A leucine flanked by two glycines marks a short loop between helices of the target, large ribosomal subunit protein bL12 from Legionella pneumophila subsp. pneumophila. The binder is an antibody Fv. Every structure and binding effect described here is computed, not measured.

Target sequence: MAVSKNEILETISNMTVMEVVELIEAMEEKFNVSAAAAAVAVAAPAAGAGAAAAEEQTEFTVVMTSFGSNKVNVIKAIRGITGLGLKEAKDLVEGAPSTVKEGVSKDEAASIKKELEEAGATVEVK

Starting Fv: VH: QVQLVQSGAEVKKPGSSVKVSCKASGYTFSGYAISWVRQAPGQGLEWIGGIALFYNYRNYNAKFQGRVTITVDKSTTTAYMELSSLRSEDTAVYFCARIGTYGRYFYMDVWGQGTTVTVSS VL: DIQMTQSPSSLSASVGDRVTITCKASQSIDKFLAWYQQKPGKAPKFLIYAASSLASGVPDRFSGSGSGTDFTLTISSLQPEDFATYFCQQQYNGKSTFGQGTKLEIK

Folding the sequences together gives this model.
């Protein structure tokens, strides 16, 4: 018997922040993924219950919080993602925490995050 | 809806300058790059340069380096391209275009209507 | 610089025909290729990014393929509104280069 998308959303919207965090951790283990950005997004519904900020977020911001231990690879990835020259990409990376892009779709933000994390960076999508 | 509206046609003498405007509407102006492309009569498309507004970063085709200046006015959501030391071979239709992205893929997803610049002696 | 060479430079076709236009890069550009359509007196219109991904609102009779140096644009069943000039564009290494164009004419 299938549970509808709306039923899942209604159940989650009635959860406390801590219950949502626990659900996210279970989902991360089950699906072998990181949902740090999803945890931030879910926390917002509790604050906006009356506003029903139920509108799905359509624009996202990608923030590189750290370039990690492999700065050269992160610079290469940033050059490809941003189209910046070497100097400008290096400045952006060395200026972490720095915003890499904003106003991007969910799928694009996830792609950028994956590429930067594979290069060694720590990334937040918000 | 996303729209780029350019300034009107220009007739110029050799040695002078032209400044073409590109008014953007229907989207967050600072979130997208703007590129400039020209098309001489009966010819293909030639990239001139662009500005990535978010990074305040300009990149020019080497062919035009030193003669072209790309600027923006964020308060009017307008981009400008100024080409100096005009020659007859600069006669063309000049387009602005918004740069859409998906990850590392860049493309000109919305174009202005074009501005005809005629340089005659 | 990366040169983009389109072929043919022009072709004539009838409504309902299957049409293939090719674009070759002077070096590998992976899938960093876009296609544009331009009608006379009009600005180019964006069709395809990443060699094969259709832009929103583009009819599915348009398709793109290729990777590396060789790319194709295919129109499976030509419609009257498809008669135009088609350009490929690369944006590998942060610079943009267009092919010289392929003019698609009726008959």

Binder residues carry HC or LC for the heavy or light chain, and unprefixed residues belong to the target. Numbering is sequential along each chain, not by an antibody scheme. Each step is compared with the reference, the best design so far. Initially that is the starting Fv, which the model cannot place reliably on the target.

Step 1 is HC Y102K in CDR-H3, where the tyrosine has no assignable contacts. Predicted affinity is lower, and the mutation is dropped. The lysine variant has no dependable placement either, so contacts cannot explain the result.

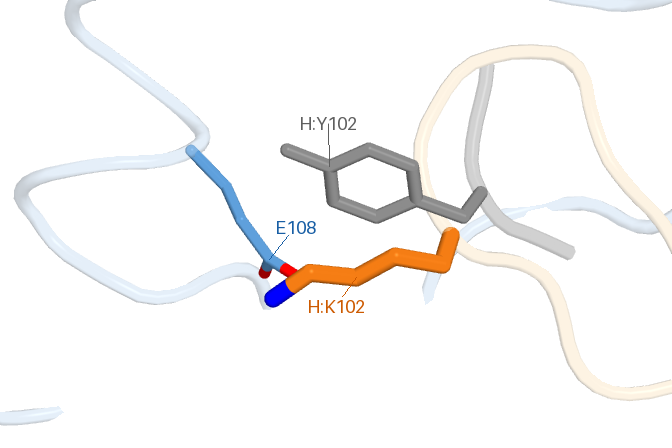
HC Y102K near target E108, with the old binder laid onto the new pose, the old side chain gray, the new one orange and target residues blue. Here and below, any dashes link polar atoms that lie close in one sampled model; a bond that most other predictions lack is treated as absent in the text.

Step 2, HC F54H/R104H, puts histidines into CDR-H2 and CDR-H3, again with no known partners for the old residues. The pair is expected to hurt, and the reference stays. The complex remains too uncertain to suggest why.

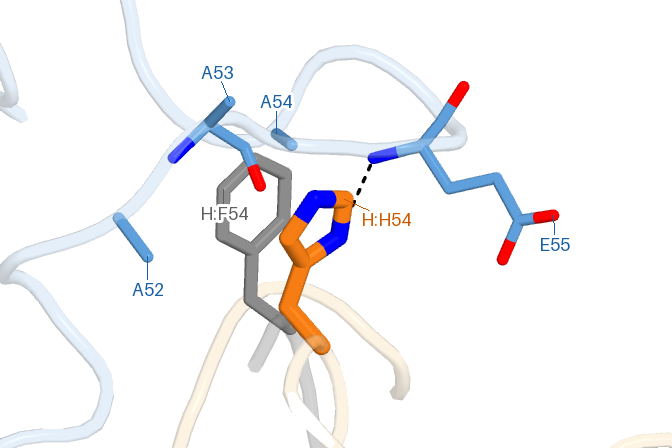
HC F54H beside target A52, A53, A54 and E55, with the old binder overlaid on the new pose.

Step 3 tries HC A52V/F106N in the same loops, starting from the same unresolved interface. Predicted affinity is far higher, and this becomes the reference. The Fv now takes a defined position: HC V52 rests against G83 and L84, and HC N106 hydrogen-bonds to the G80 backbone. Valine plausibly suits the leucine, and a compact amide the accessible backbone of a glycine, but their contributions cannot be separated.

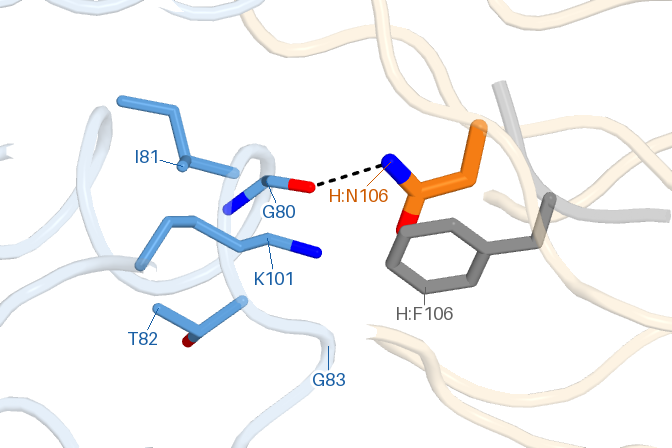
HC F106N with target G80, I81, T82, G83 and K101.

Step 4 is HC F54A/G103Y. The phenylalanine lies against T99 and E102, and the glycine backbone hydrogen-bonds to S111. The variant is expected to be a weaker binder and is set aside. HC Y103 keeps that bond and contacts S111, K114 and E115, but HC A54 has no lasting partner. HC T101 loses its hydrogen bond to K101, and HC R104 leaves A77. A gap at the alanine, crowding by the tyrosine, or both could be responsible.

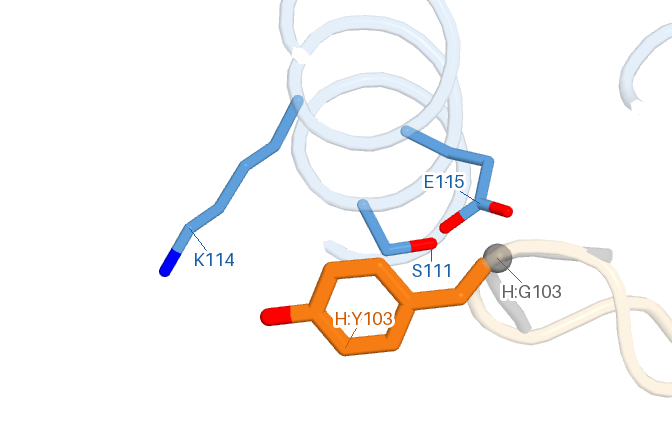
HC G103Y with target S111, K114 and E115.

Step 5 makes HC Y32L/Y55F. HC Y32, in CDR-H1, contacts V104 and E108 and hydrogen-bonds to the latter. HC Y55 covers L84 and L92 and bonds to the T99 backbone. By the model, this variant is far less likely to bind, so both tyrosines stay. No reliable placement survives. Each mutation removes a hydroxyl, suggesting that at least one tyrosine helps orient the Fv.

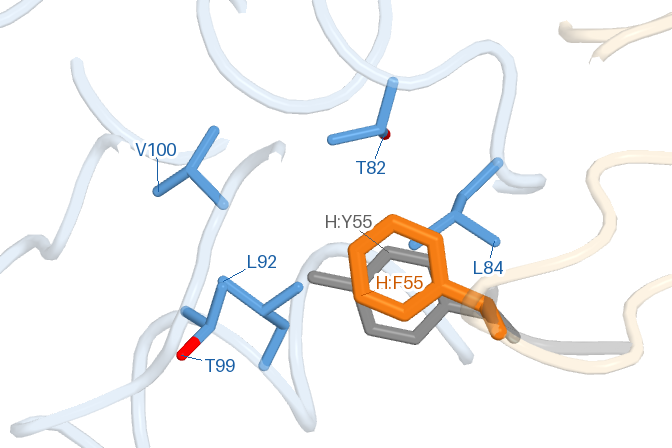
HC Y55F among target T82, L84, L92, T99 and V100.

Step 6 changes CDR-L1 with LC D30E/F32Y; neither old residue touches the target consistently. The pair is predicted to stabilize the complex and is carried forward. LC E30 forms a salt bridge with K76, while LC Y32 only grazes G80. Glutamate's extra reach is a plausible reason, though it is not tested alone. The gain comes despite HC R104 nearing the similarly charged K76 and HC V52 leaving G83.

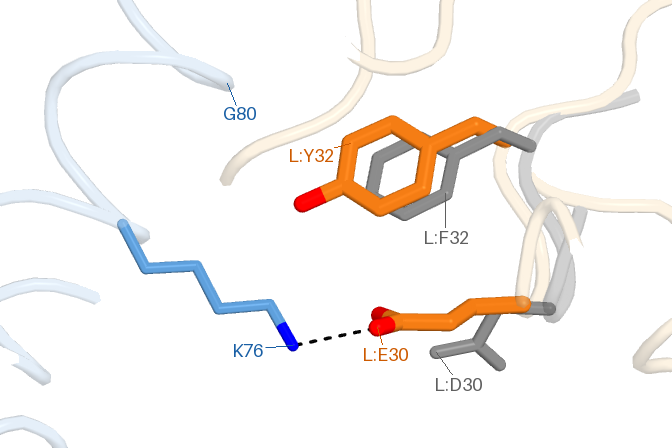
LC D30E/F32Y with target K76 and G80.

Step 7, HC Y102P/N106L, replaces a tyrosine resting on S111 and the asparagine bonded to the G80 backbone. Predicted affinity is much lower, and neither mutation is kept. HC P102 scarcely reaches S111, and HC L106 meets G83 with a side chain unable to hydrogen-bond. CDR-H1 contacts rearrange, and HC Y57 loses its bond to the G85 backbone. Proline may distort CDR-H3, while leucine may cost it a polar anchor.

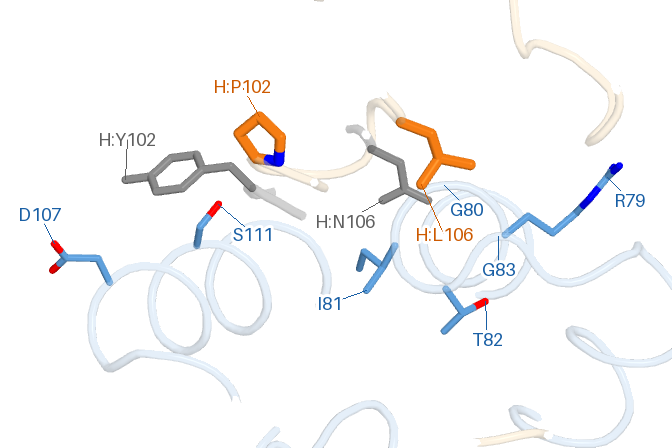
HC Y102P/N106L with target R79, G80, I81, T82, G83, D107 and S111.

Step 8 is HC T28Y in CDR-H1, where threonine hydrogen-bonds to E59 and touches G103. The mutation is expected to help slightly and joins the reference. The ring spreads across E59, E102 and G103, and the tyrosine bonds to E102. The bond to E59 disappears, as does that from HC S30 to E102, a trade that may explain the small margin.

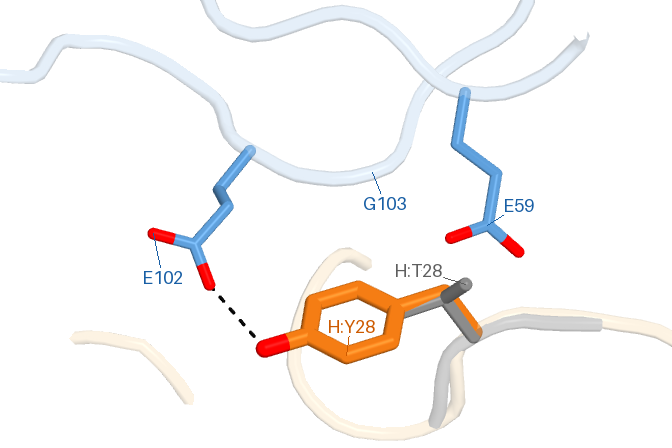
HC T28Y with target E59, E102 and G103, the old binder overlaid on the new pose.

Step 9, HC Y28T/G103P, removes that ring from E59, E102 and G103 and replaces the glycine bonded to S111. It is predicted to destabilize the complex severely, and the reference holds. HC T28 regains its bond to E59, while HC P103 presses against S111 and I112 without the backbone bond. The Fv shifts, taking HC Y32 away from V104 and E108. Since the reversion alone undoes only a slight gain, proline is the likelier cause.

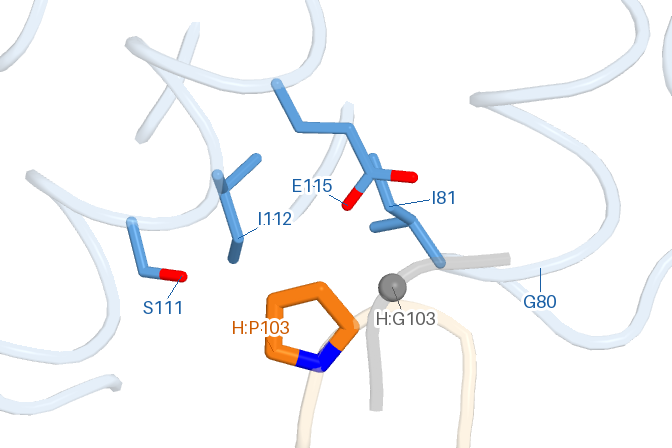
HC G103P with target G80, I81, S111, I112 and E115, the old binder overlaid on the new pose.

Step 10 tries HC Y32W/Y57K. HC Y32 engages V104 and E108; HC Y57, in CDR-H2, lies on L84 and E88 and bonds to the G85 backbone. A far weaker binder is expected, and the pair is discarded. The model no longer settles on a placement. Tryptophan may be too bulky, or lysine a poor substitute for a ring against L84.

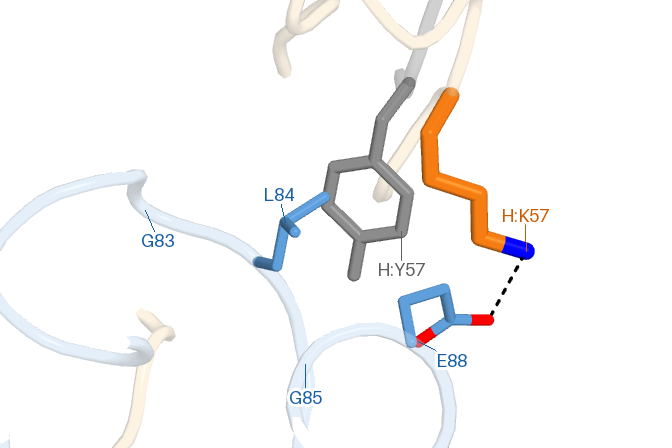
HC Y57K with target G83, L84, G85 and E88.

Step 11 tests HC F54L alone, replacing the ring against T99 and E102. Predicted affinity is essentially unchanged, and the reference stays. Leucine contacts K101 and E102, while HC V52 gains contact with L84, HC T101 rests against K101, and HC Y102 bonds to N32. A sizeable aliphatic side chain apparently serves as well as an aromatic one here.

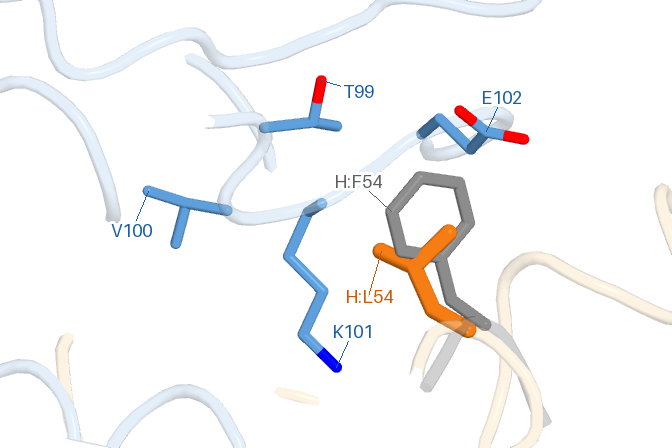
HC F54L with target T99, V100, K101 and E102.

Step 12 makes HC G103P by itself, at the glycine whose backbone bonds to S111. It is expected to hurt badly, so glycine remains. The variant cannot be positioned with confidence. Proline lacks a backbone NH and restricts the loop's shape, either of which could break a bond that glycine and tyrosine both support.

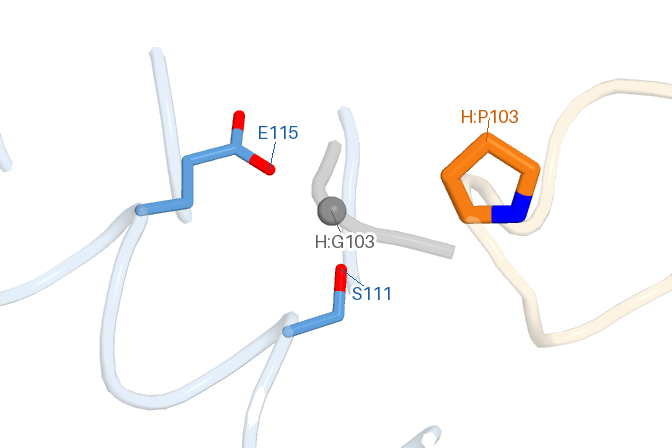
HC G103P with target S111 and E115.

Step 13 combines HC F54L with LC G94T in CDR-L3. The phenylalanine contacts T99 and E102, and the glycine just brushes G83. The model makes this variant less likely to bind, and it is dropped. HC L54 again meets K101 and E102. LC T94 skims G83, L84 and G85, and HC Y57 loses its bond to G85. Because HC F54L alone is neutral, threonine probably causes the loss by crowding this target loop.

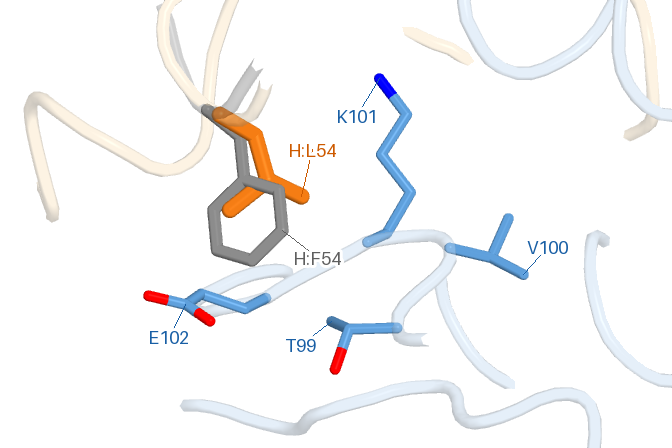
HC F54L alongside target T99, V100, K101 and E102.

Step 14 is HC Y28T/Y32R, replacing the tyrosine on E59, E102 and G103 and the one on V104 and E108. Predicted affinity is lower, leaving the reference in place. HC T28 bonds to E59, while HC R32 touches V104, bonds to the G103 backbone and forms a salt bridge with E108. These seemingly favorable contacts do not explain the decline, though they may fail to repay the lost aromatic packing.

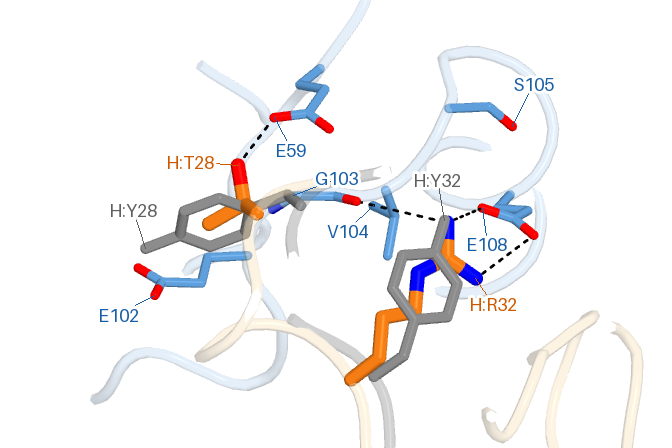
HC Y28T/Y32R with target E59, E102, G103, V104, S105 and E108.

Step 15 makes HC A33S/F54L. The CDR-H1 alanine has no persistent contact, and the phenylalanine lies on T99 and E102. This variant is expected to be a stronger binder and becomes the reference. HC L54 contacts K101 and E102, and HC S33 lightly touches T82. Given the neutral result for leucine alone, serine or its pairing with leucine appears responsible, although so faint a contact does not explain how.

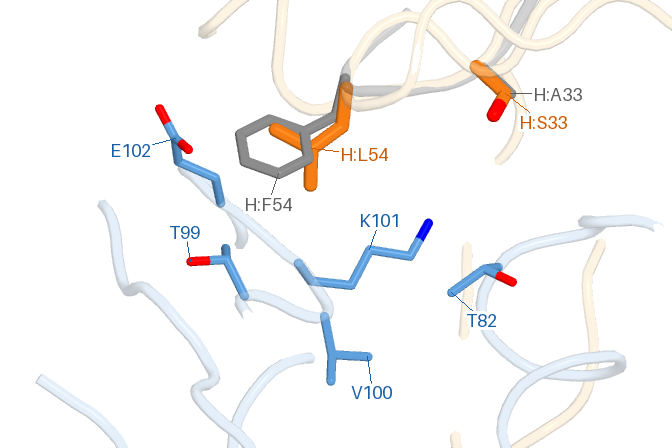
HC A33S/F54L with target T82, T99, V100, K101 and E102.

The best design overall carries HC T28Y/A33S/A52V/F54L/F106N and LC D30E/F32Y. Its predicted affinity is far higher than that of the start, and its interface is modelled confidently.

Final Fv: VH: QVQLVQSGAEVKKPGSSVKVSCKASGYYFSGYSISWVRQAPGQGLEWIGGIVLLYNYRNYNAKFQGRVTITVDKSTTTAYMELSSLRSEDTAVYFCARIGTYGRYNYMDVWGQGTTVTVSS VL: DIQMTQSPSSLSASVGDRVTITCKASQSIEKYLAWYQQKPGKAPKFLIYAASSLASGVPDRFSGSGSGTDFTLTISSLQPEDFATYFCQQQYNGKSTFGQGTKLEIK

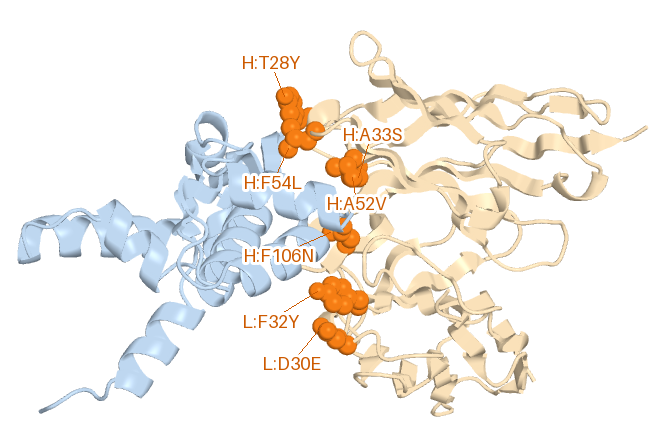
The whole final complex, with the target pale blue, the binder pale orange and side chains that differ from the start as orange spheres.

The predictions favor a binder that surrounds L84 with hydrophobic surface while hydrogen-bonding to nearby backbone. HC V52, HC Y55 and HC Y57 supply the packing, the tyrosines bond to T99 and G85, and the small amide of HC N106 bonds to G80. Along K101 to E108, they favor tyrosine at HC 32, leucine or phenylalanine at HC 54 and, slightly, tyrosine at HC 28. Serine at HC 33 is favored alongside HC L54.

In CDR-H3, the modelled interface uses HC T101 against I81, K101 and I112, glycine at HC 103 beside S111, and a salt bridge from HC R104 to E115. Glutamate at LC 30, introduced with LC Y32, complements K76. The clearest thing to avoid is proline at HC 103, and added bulk at LC 94 also looks unfavorable. Paired mutations that remove the central tyrosines or HC N106 lower predicted affinity, in one case despite a new salt bridge.